Changes to a minibinder against a bacterial HEAT repeat protein

The target, a bacterial HEAT repeat domain-containing protein or one domain of it: MGIPSMAQSREDVVAAISSVFPSAESERVLTLLDTYGVHPYERERERVQLAIISLSEGDEEKLRYFLSVAKRDYRDVLFWSEYAADAKIDTPEKKRQMRELFEMLGLQPPSSLQD

The starting 75-residue minibinder: QEEEEEEEEEEEIERITSLLIGAIMYLFDQLVFNPELSEEEREYYASSLKKIIEVLEKNTGGPYPFPNTVYQFLQ

The two are predicted to dock like this:
């Protein structure tokens, strides 16, 4: 049984940072993430912080980008993170399915999806 | 038999929806984070993104709450 959609904790955020970023960067990443949750419309702080960490893929540029998205509308980050794992093009089968999707829509697949 | 057809249709819709979201995320990632895209590639990826979002919204029956940065590619 997996973890249900329960409230996430600060400890979950710290653990996620450690699993995604080098330890030398952990304090800086946490400081950046803590800039989210200051305003009343910035809801579900830990859940959003976890989503930002996941979407960043260990890249501070992506972290800062999705942090800025969350500050404008946190629901966008939650939406993106929910589908990111299922949408990842990480197998030859997924590449082929994606190429077929483009062709079905009458679009030219990006050249990077051909391998 | 009719119930079996409905289950297959639902599974196909879910598969296509997942692929559409994956395509959106891929194109979005390229447009925002790939500095090596040519201007022609950027225009094509942005046009493709717009088309795919339109298809997704048609399949789900309504507007989708996309990130604000996606809107710049829909204009």
């Amino acid at each position: 049984m997996g973890i249900p959609s329960m409230a996430q904790s600060r400890e979950d955020v710290v653990a996620a940072i450690s699993s995604v970023f080098p330890s030398a960067e952990s304090e800086r990443v946490l400081t950046l993430l803590d800039t989210y949750g200051v305003h009343p419309y910035e809801r579900e702080r830990e859940r959003v912080q976890l989503a930002i960490i996941s979407l960043s893929e260990g890249d501070e540029e992506k972290l800062r980008y999705f942090l800025s998205v969350a500050k404008r509308d946190y629901r966008d980050v939650l939406f993106w993170s929910e589908y990111a794992a299922d949408a990842k093009i990480d197998t030859p089968e997924k590449k082929r399915q994606m190429r077929e999707l483009f062709e079905m829509l009458g679009l030219q697949p990006p050249s990077s999806l051909q391998d | 038999q009719e119930e079996e057809e409905e289950e297959e249709e639902e599974e196909e819709i879910e598969r296509i929806t997942s692929l559409l979201i994956g395509a959106i995320m891929y194109l979005f990632d390229q447009l925002v984070f790939n500095p090596e895209l040519s201007e022609e590639e950027r225009e094509y990826y942005a046009s493709s993104l717009k088309k795919i979002i339109e298809v997704l919204e048609k399949n789900t029956g309504g507007p989708y709450p996309f990130p604000n940065t996606v809107y710049q590619f829909l204009q």

The site is mostly helical. On the target, K62 and Y65 lie on one helical stretch, F79, W80 and Y83 form an aromatic cluster, and L101, F102 and L105 make a hydrophobic patch that continues into a loop bearing L107 and P110. Helix 1 of the binder touches all three regions. Helix 2 lies against the hydrophobic patch and its loop, while the binder's following loop and the start of helix 3 meet target Y65, D76, F79 and W80.

All structures here are computed models, and every effect on binding is predicted from them, not measured. Each round alters the parent, meaning the best design so far.

Round 1 makes A23V and I24Y in helix 1, and predicted affinity is lower. Binder A23 rests against target F102, and valine reaches M98 and L101 as well. I24 only grazes target W80, whereas tyrosine lies against F79. Contacts shift elsewhere: binder Y44 and S48 pick up target L107, but K51 and I52 lose it, and I52 also leaves target F102. The added bulk may disturb the seating of helix 2, though neither change can be blamed alone. Both are dropped.

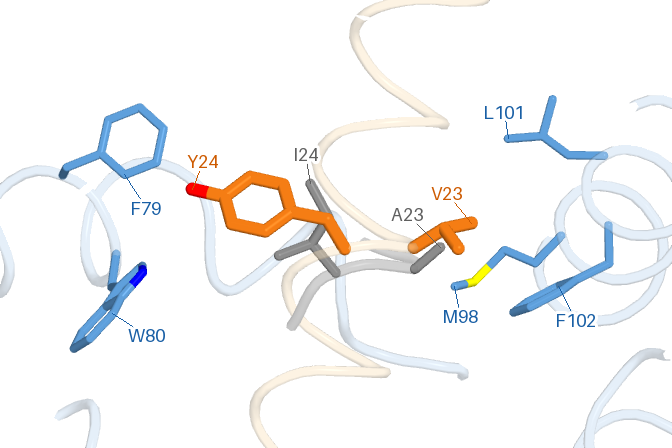
A23V and I24Y with target F79, W80, M98, L101 and F102, showing old side chains in gray, new ones in orange and target residues in blue. Throughout, dashed lines are the polar contacts of just the one model drawn; the discussion ignores those that don't recur across predictions.

Round 2 pairs L20Q in helix 1 with T69W in helix 3, and the predicted effect is negative. Glutamine still meets target L101, but offers a polar amide to a hydrophobic partner. Binder T69 sits against target Y65 and hydrogen-bonds to it, while tryptophan loses that bond and only brushes target Y65 and F66. Either change could be costly, and the parent stays.

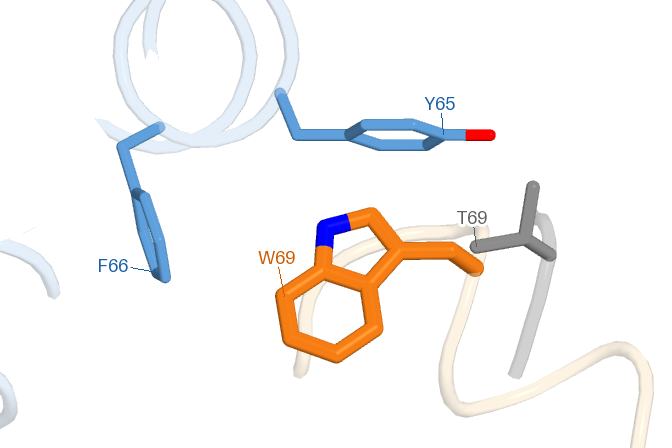
T69W with target Y65 and F66, the old binder superimposed on the new pose.

Round 3 tries D29F in helix 1, leaving predicted affinity about the same. The aspartate forms a salt bridge with target K62, and phenylalanine exchanges it for packing against target F66 and W80. The hydrophobic gain plausibly offsets the lost charge pair. The change is not kept.

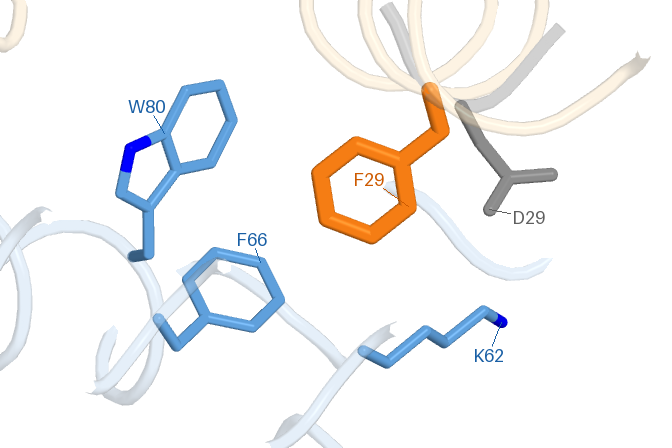
D29F with target K62, F66 and W80.

In round 4, V32Y in helix 1 has an essentially neutral predicted effect. Valine and tyrosine both lean on target Y65, and the larger ring finds no further partner. Valine stays.

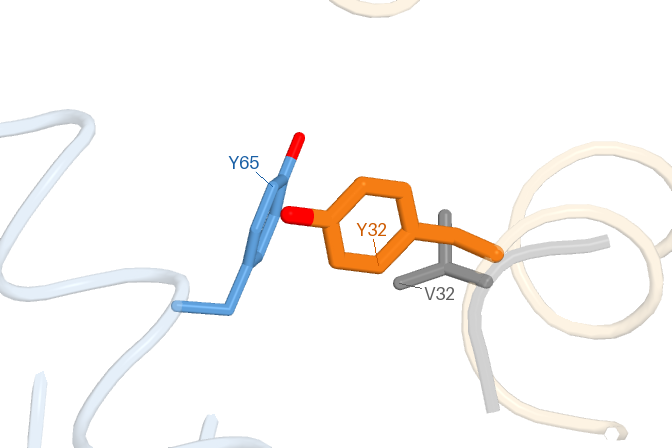
V32Y beside target Y65.

Round 5 makes F33N in helix 1, and predicted affinity is much lower. The phenylalanine lies across target E61, K62 and Y65, whereas asparagine makes no lasting contact. The loss spreads along the helix, with binder F28 and V32 leaving target Y65 and D29 losing its salt bridge to target K62. This suggests that the ring anchors the whole end of helix 1, and it is retained.

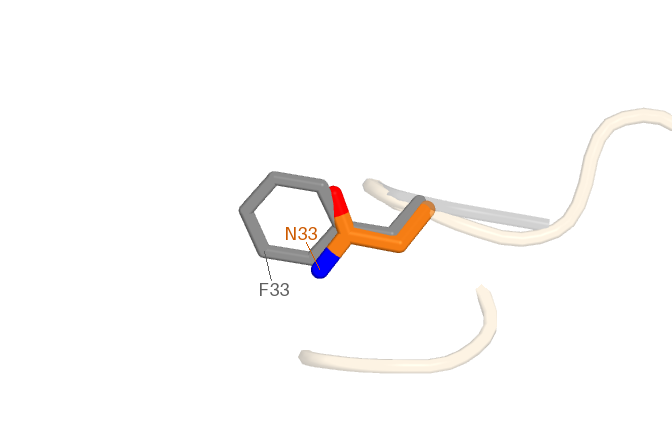
F33N, with the old binder overlaid on the new pose.

Round 6 combines Y26F and F28H in helix 1, and the predicted effect is positive. At position 26, removing the hydroxyl gives up a hydrogen bond to target S112 but preserves the packing against I89, P110 and L113. At 28, histidine stays against target Y65 and W80 and adds a hydrogen bond to Y65. A plain phenyl ring may suit the first, nonpolar setting, and a polar ring may suit the neighbouring tyrosine in the second, but their contributions cannot be separated. Both enter the new parent.

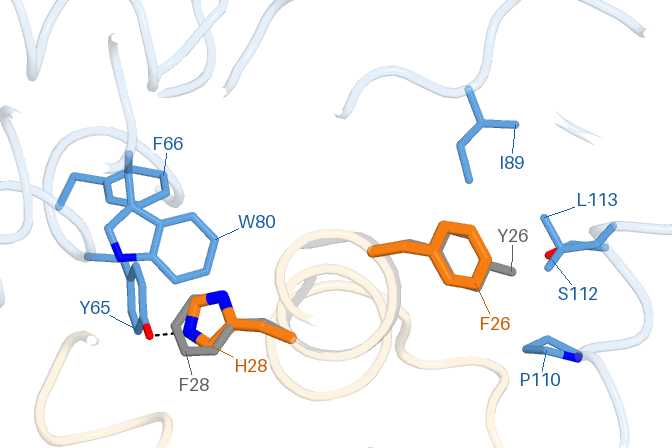
Y26F and F28H with target Y65, F66, W80, I89, P110, S112 and L113.

Round 7 tries F33I, with a strongly negative predicted effect. In this parent the ring contacts target E61, K62, Y65 and F66, of which isoleucine keeps only K62. Hydrophobicity alone seems insufficient, probably because a short, branched side chain cannot reach the target's aromatic rings. The change is discarded.

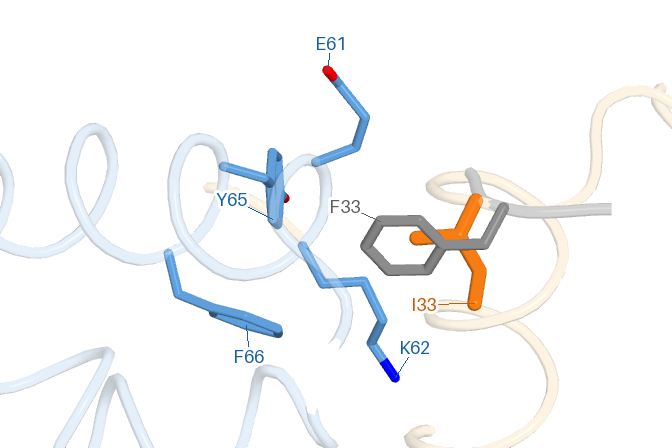
F33I with target E61, K62, Y65 and F66.

Round 8 brings S48V in helix 2 together with P67Y in the following loop, and predicted affinity is lower. Valine settles against target F102 and L107, which serine only skims. Proline, however, fits against target V69, D76 and W80, and tyrosine finds no stable contact in its place. Binder T69 gains hydrogen bonding to target D76, but A23 and L27 lose target F102, and I52 loses target L107. Loss of the compact, rigid proline is a plausible cause, as is crowding by the valine. Neither change is kept.

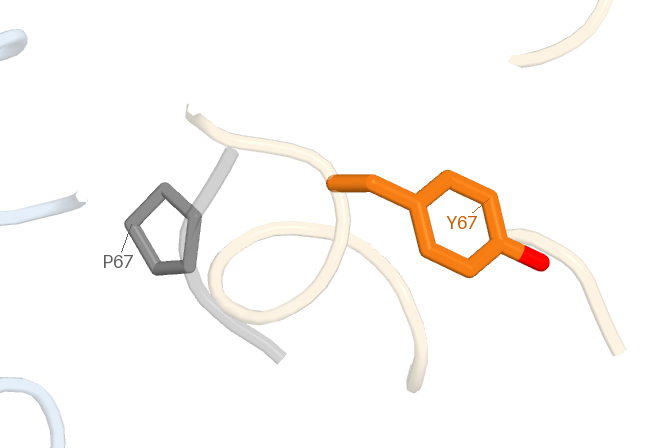
P67Y, with the old binder superimposed on the new pose.

Round 9 makes V55L in helix 2, and predicted affinity is far lower. Valine sits against target L105, yet the longer leucine hardly meets it. Binder Y44 gains target L107, while A23 loses target F102 and T69 loses target Y65. The shape of valine may matter to how the binder sits, although these modest shifts do not fully explain so large an effect. Valine remains.

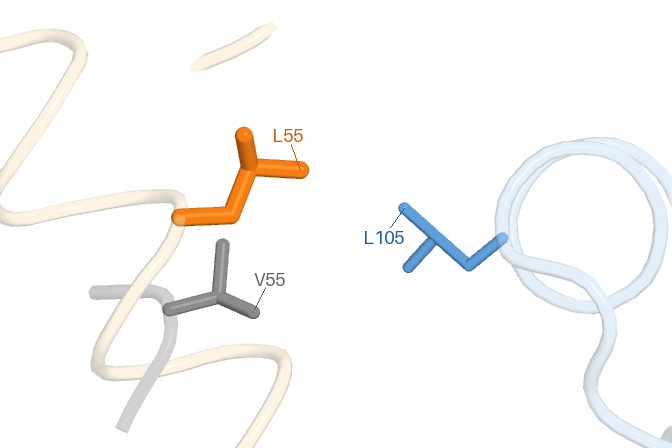
V55L beside target L105.

In round 10, H28Y and F33D in helix 1 have a strongly negative predicted effect. Neither new side chain holds a contact, so the histidine's hydrogen bond to target Y65 is lost with the packing of both original rings. Binder M25, D29 and T69 also lose target A84, K62 and Y65, respectively. The earlier results at 33 suggest that aspartate could account for much of this, leaving the cost of H28Y unknown. The parent is unchanged.

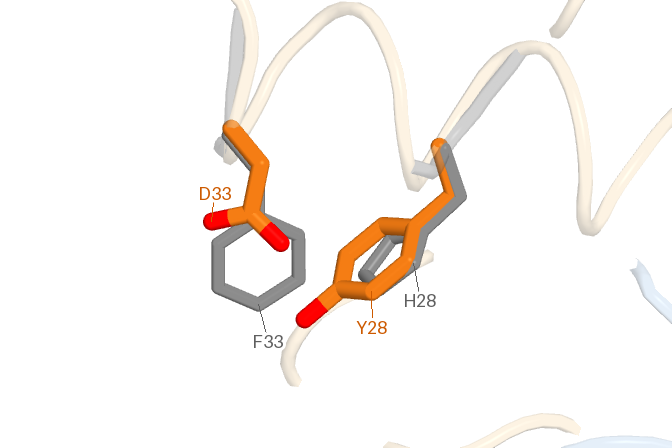
H28Y and F33D, with the old binder overlaid on the new pose.

Round 11 makes M25V and V32W in helix 1, giving lower predicted affinity. The long, flexible methionine spans target W80, Y83, A84 and A87, while valine reaches only W80. Tryptophan at 32 keeps the contact with target Y65, and binder D29 now lies near the like-charged target E57. Since tyrosine at 32 is tolerated, the shortened residue 25 is the likelier cause, though it is not tested alone. Both changes are dropped.

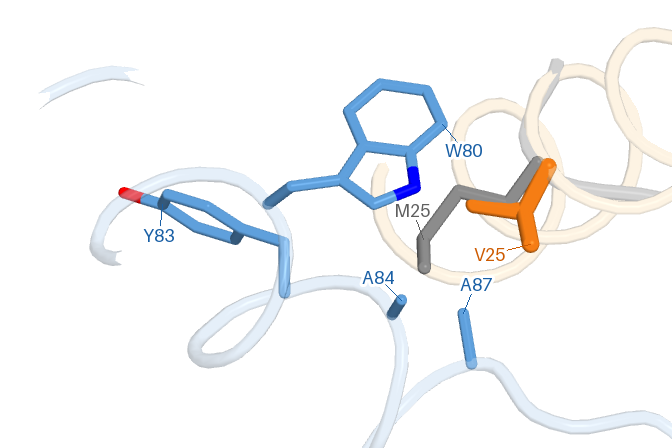
M25V with target W80, Y83, A84 and A87.

Round 12 tries F33Y, and the predicted effect is negative. Tyrosine keeps target K62 but loses E61, Y65 and F66 on the same helix, and binder V32 comes away from target Y65. The penalty is smaller than with asparagine or isoleucine, so the ring seems to count for something, but the hydroxyl appears to fit poorly. Phenylalanine stays.

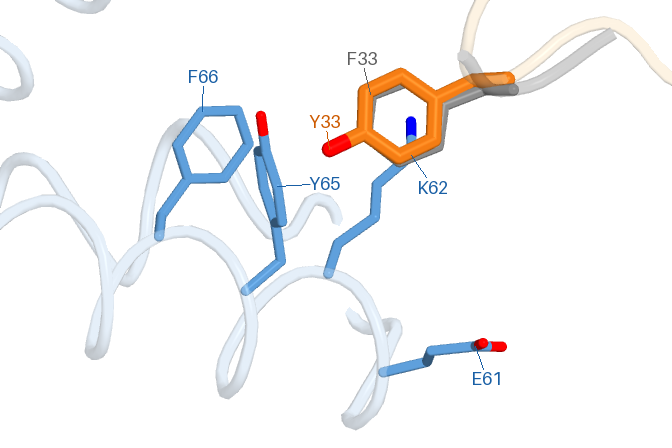
F33Y with target E61, K62, Y65 and F66.

Round 13 introduces L20A in helix 1 and Y64A in the loop, and predicted affinity is lower. Alanine at 20 scarcely reaches target L101, the leucine's partner, and alanine at 64 gives up the tyrosine's contact with target F79. Binder I52 also loses target L107. Less hydrophobic surface is presumably buried, though the share of each change is unknown. Neither is carried forward.

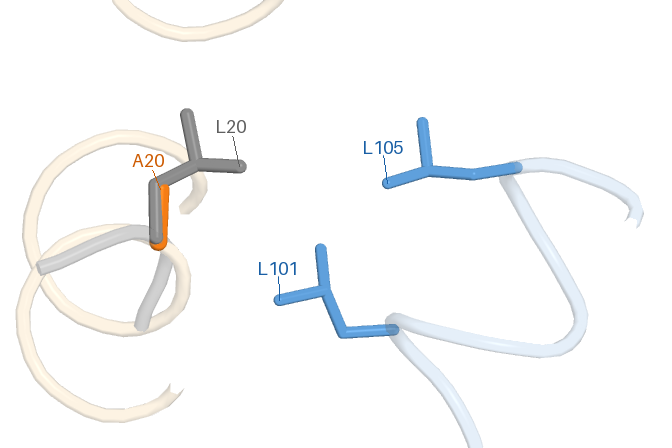
L20A with target L101 and L105.

In round 14, K51Y in helix 2 leaves predicted affinity essentially unchanged. Lysine donates a hydrogen bond to the backbone of target L105. Tyrosine instead rests on target L107, and binder I52 gains target L105. It looks like an even exchange, and the parent keeps lysine.

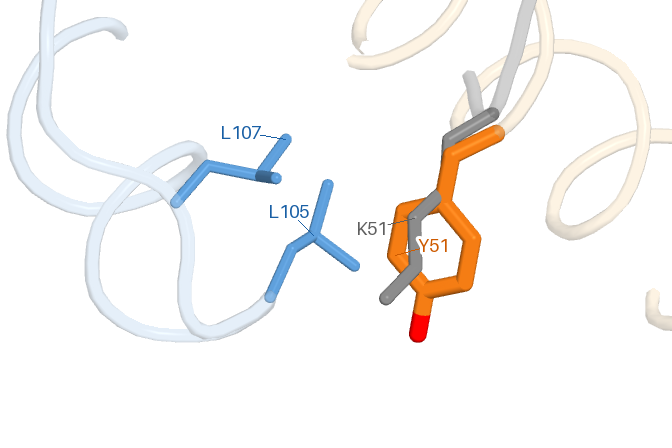
K51Y with target L105 and L107.

Round 15 makes S18R in helix 1, and predicted affinity is higher. Serine has no persistent partner, whereas arginine lies along target Y83 and D86 and forms a salt bridge with D86. Its length and positive charge appear to extend the interface to an acidic residue beside the aromatic cluster, outweighing the loss of binder M25's contact with target A84. S18R joins the parent.

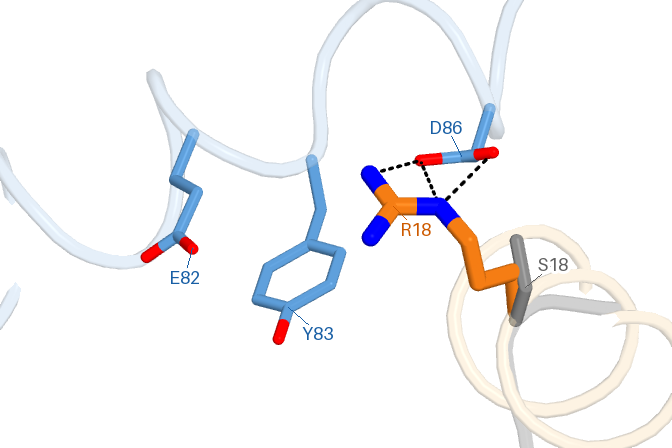
S18R with target E82, Y83 and D86.

Round 16 tries K51R, and the predicted effect is about neutral. In this parent, lysine both touches target L107 and hydrogen-bonds to the L105 backbone. Arginine keeps only the L107 contact. Together with the tyrosine result, this suggests that the hydrogen bond contributes little. Lysine stays.

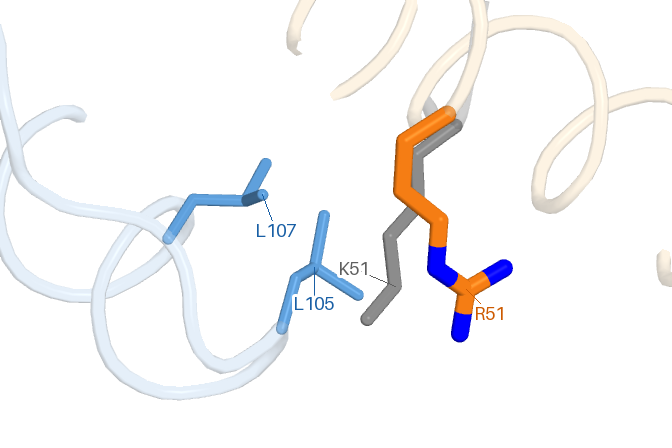
K51R with target L105 and L107.

Round 17 makes F66L in the binder's loop, and the predicted effect is positive. Both side chains sit against target F79, so the differences in contact lie elsewhere. Binder N68 gains a hydrogen bond to target D76, T69 meets target V69, and M25 recovers target A84. Meanwhile binder D29 loses its salt bridge to target K62, F33 loses target E61, and K51 loses its bond to the target L105 backbone. The smaller leucine may let the loop and helix 3 settle more closely on the target. The change is kept.

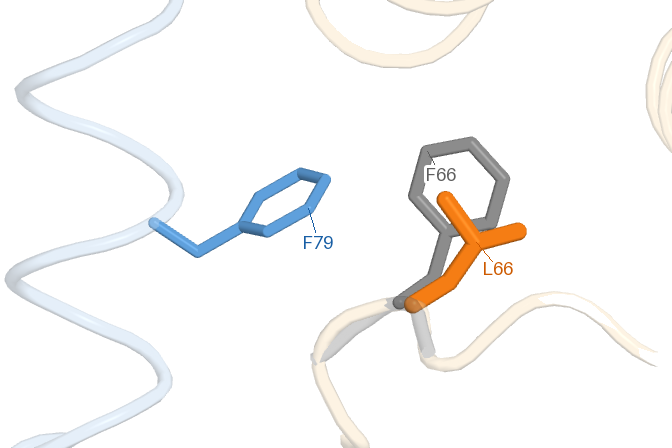
F66L beside target F79.

The best design carries S18R, Y26F, F28H and F66L. Its predicted affinity is much higher than that of the starting design, and its interface is modelled with confidence.

Its sequence: QEEEEEEEEEEEIERITRLLIGAIMFLHDQLVFNPELSEEEREYYASSLKKIIEVLEKNTGGPYPLPNTVYQFLQ

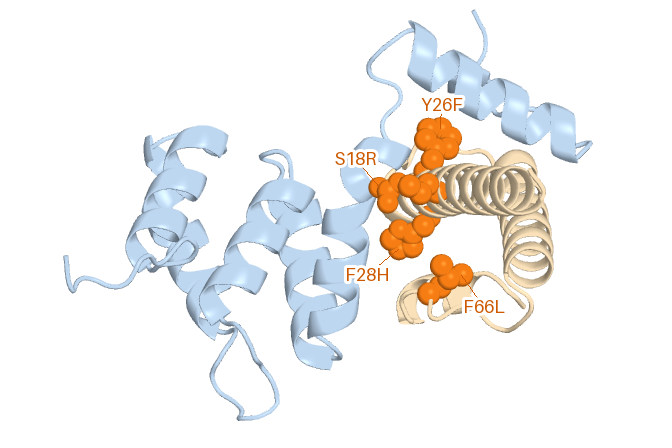
The final complex, with the target in pale blue, the binder in pale orange and the side chains that differ from the start as orange spheres.

The predictions favor a binder whose first helix presents a closely fitted, mostly hydrophobic face. The clearest preference is for phenylalanine at 33, against target K62, Y65 and F66. Arginine at 18 adds a salt bridge to target D86. Phenylalanine at 26, against target I89, P110 and L113, is favored jointly with histidine at 28, which hydrogen-bonds to target Y65. Beyond helix 1, the models prefer valine at 55 against target L105 and leucine at 66 against target F79. Paired changes suggest, less firmly, keeping a long methionine at 25, leucine at 20, tyrosine at 64, proline at 67 and a small threonine at 69.

Binder positions 29, 32 and 51 tolerate the single changes tried, without predicted gain. The predictions argue against polar, branched or hydroxyl-bearing replacements at 33, against lengthening 55 to leucine, and probably against adding bulk at 23 and 24 together or trimming side chains that already cover the target's hydrophobic surface.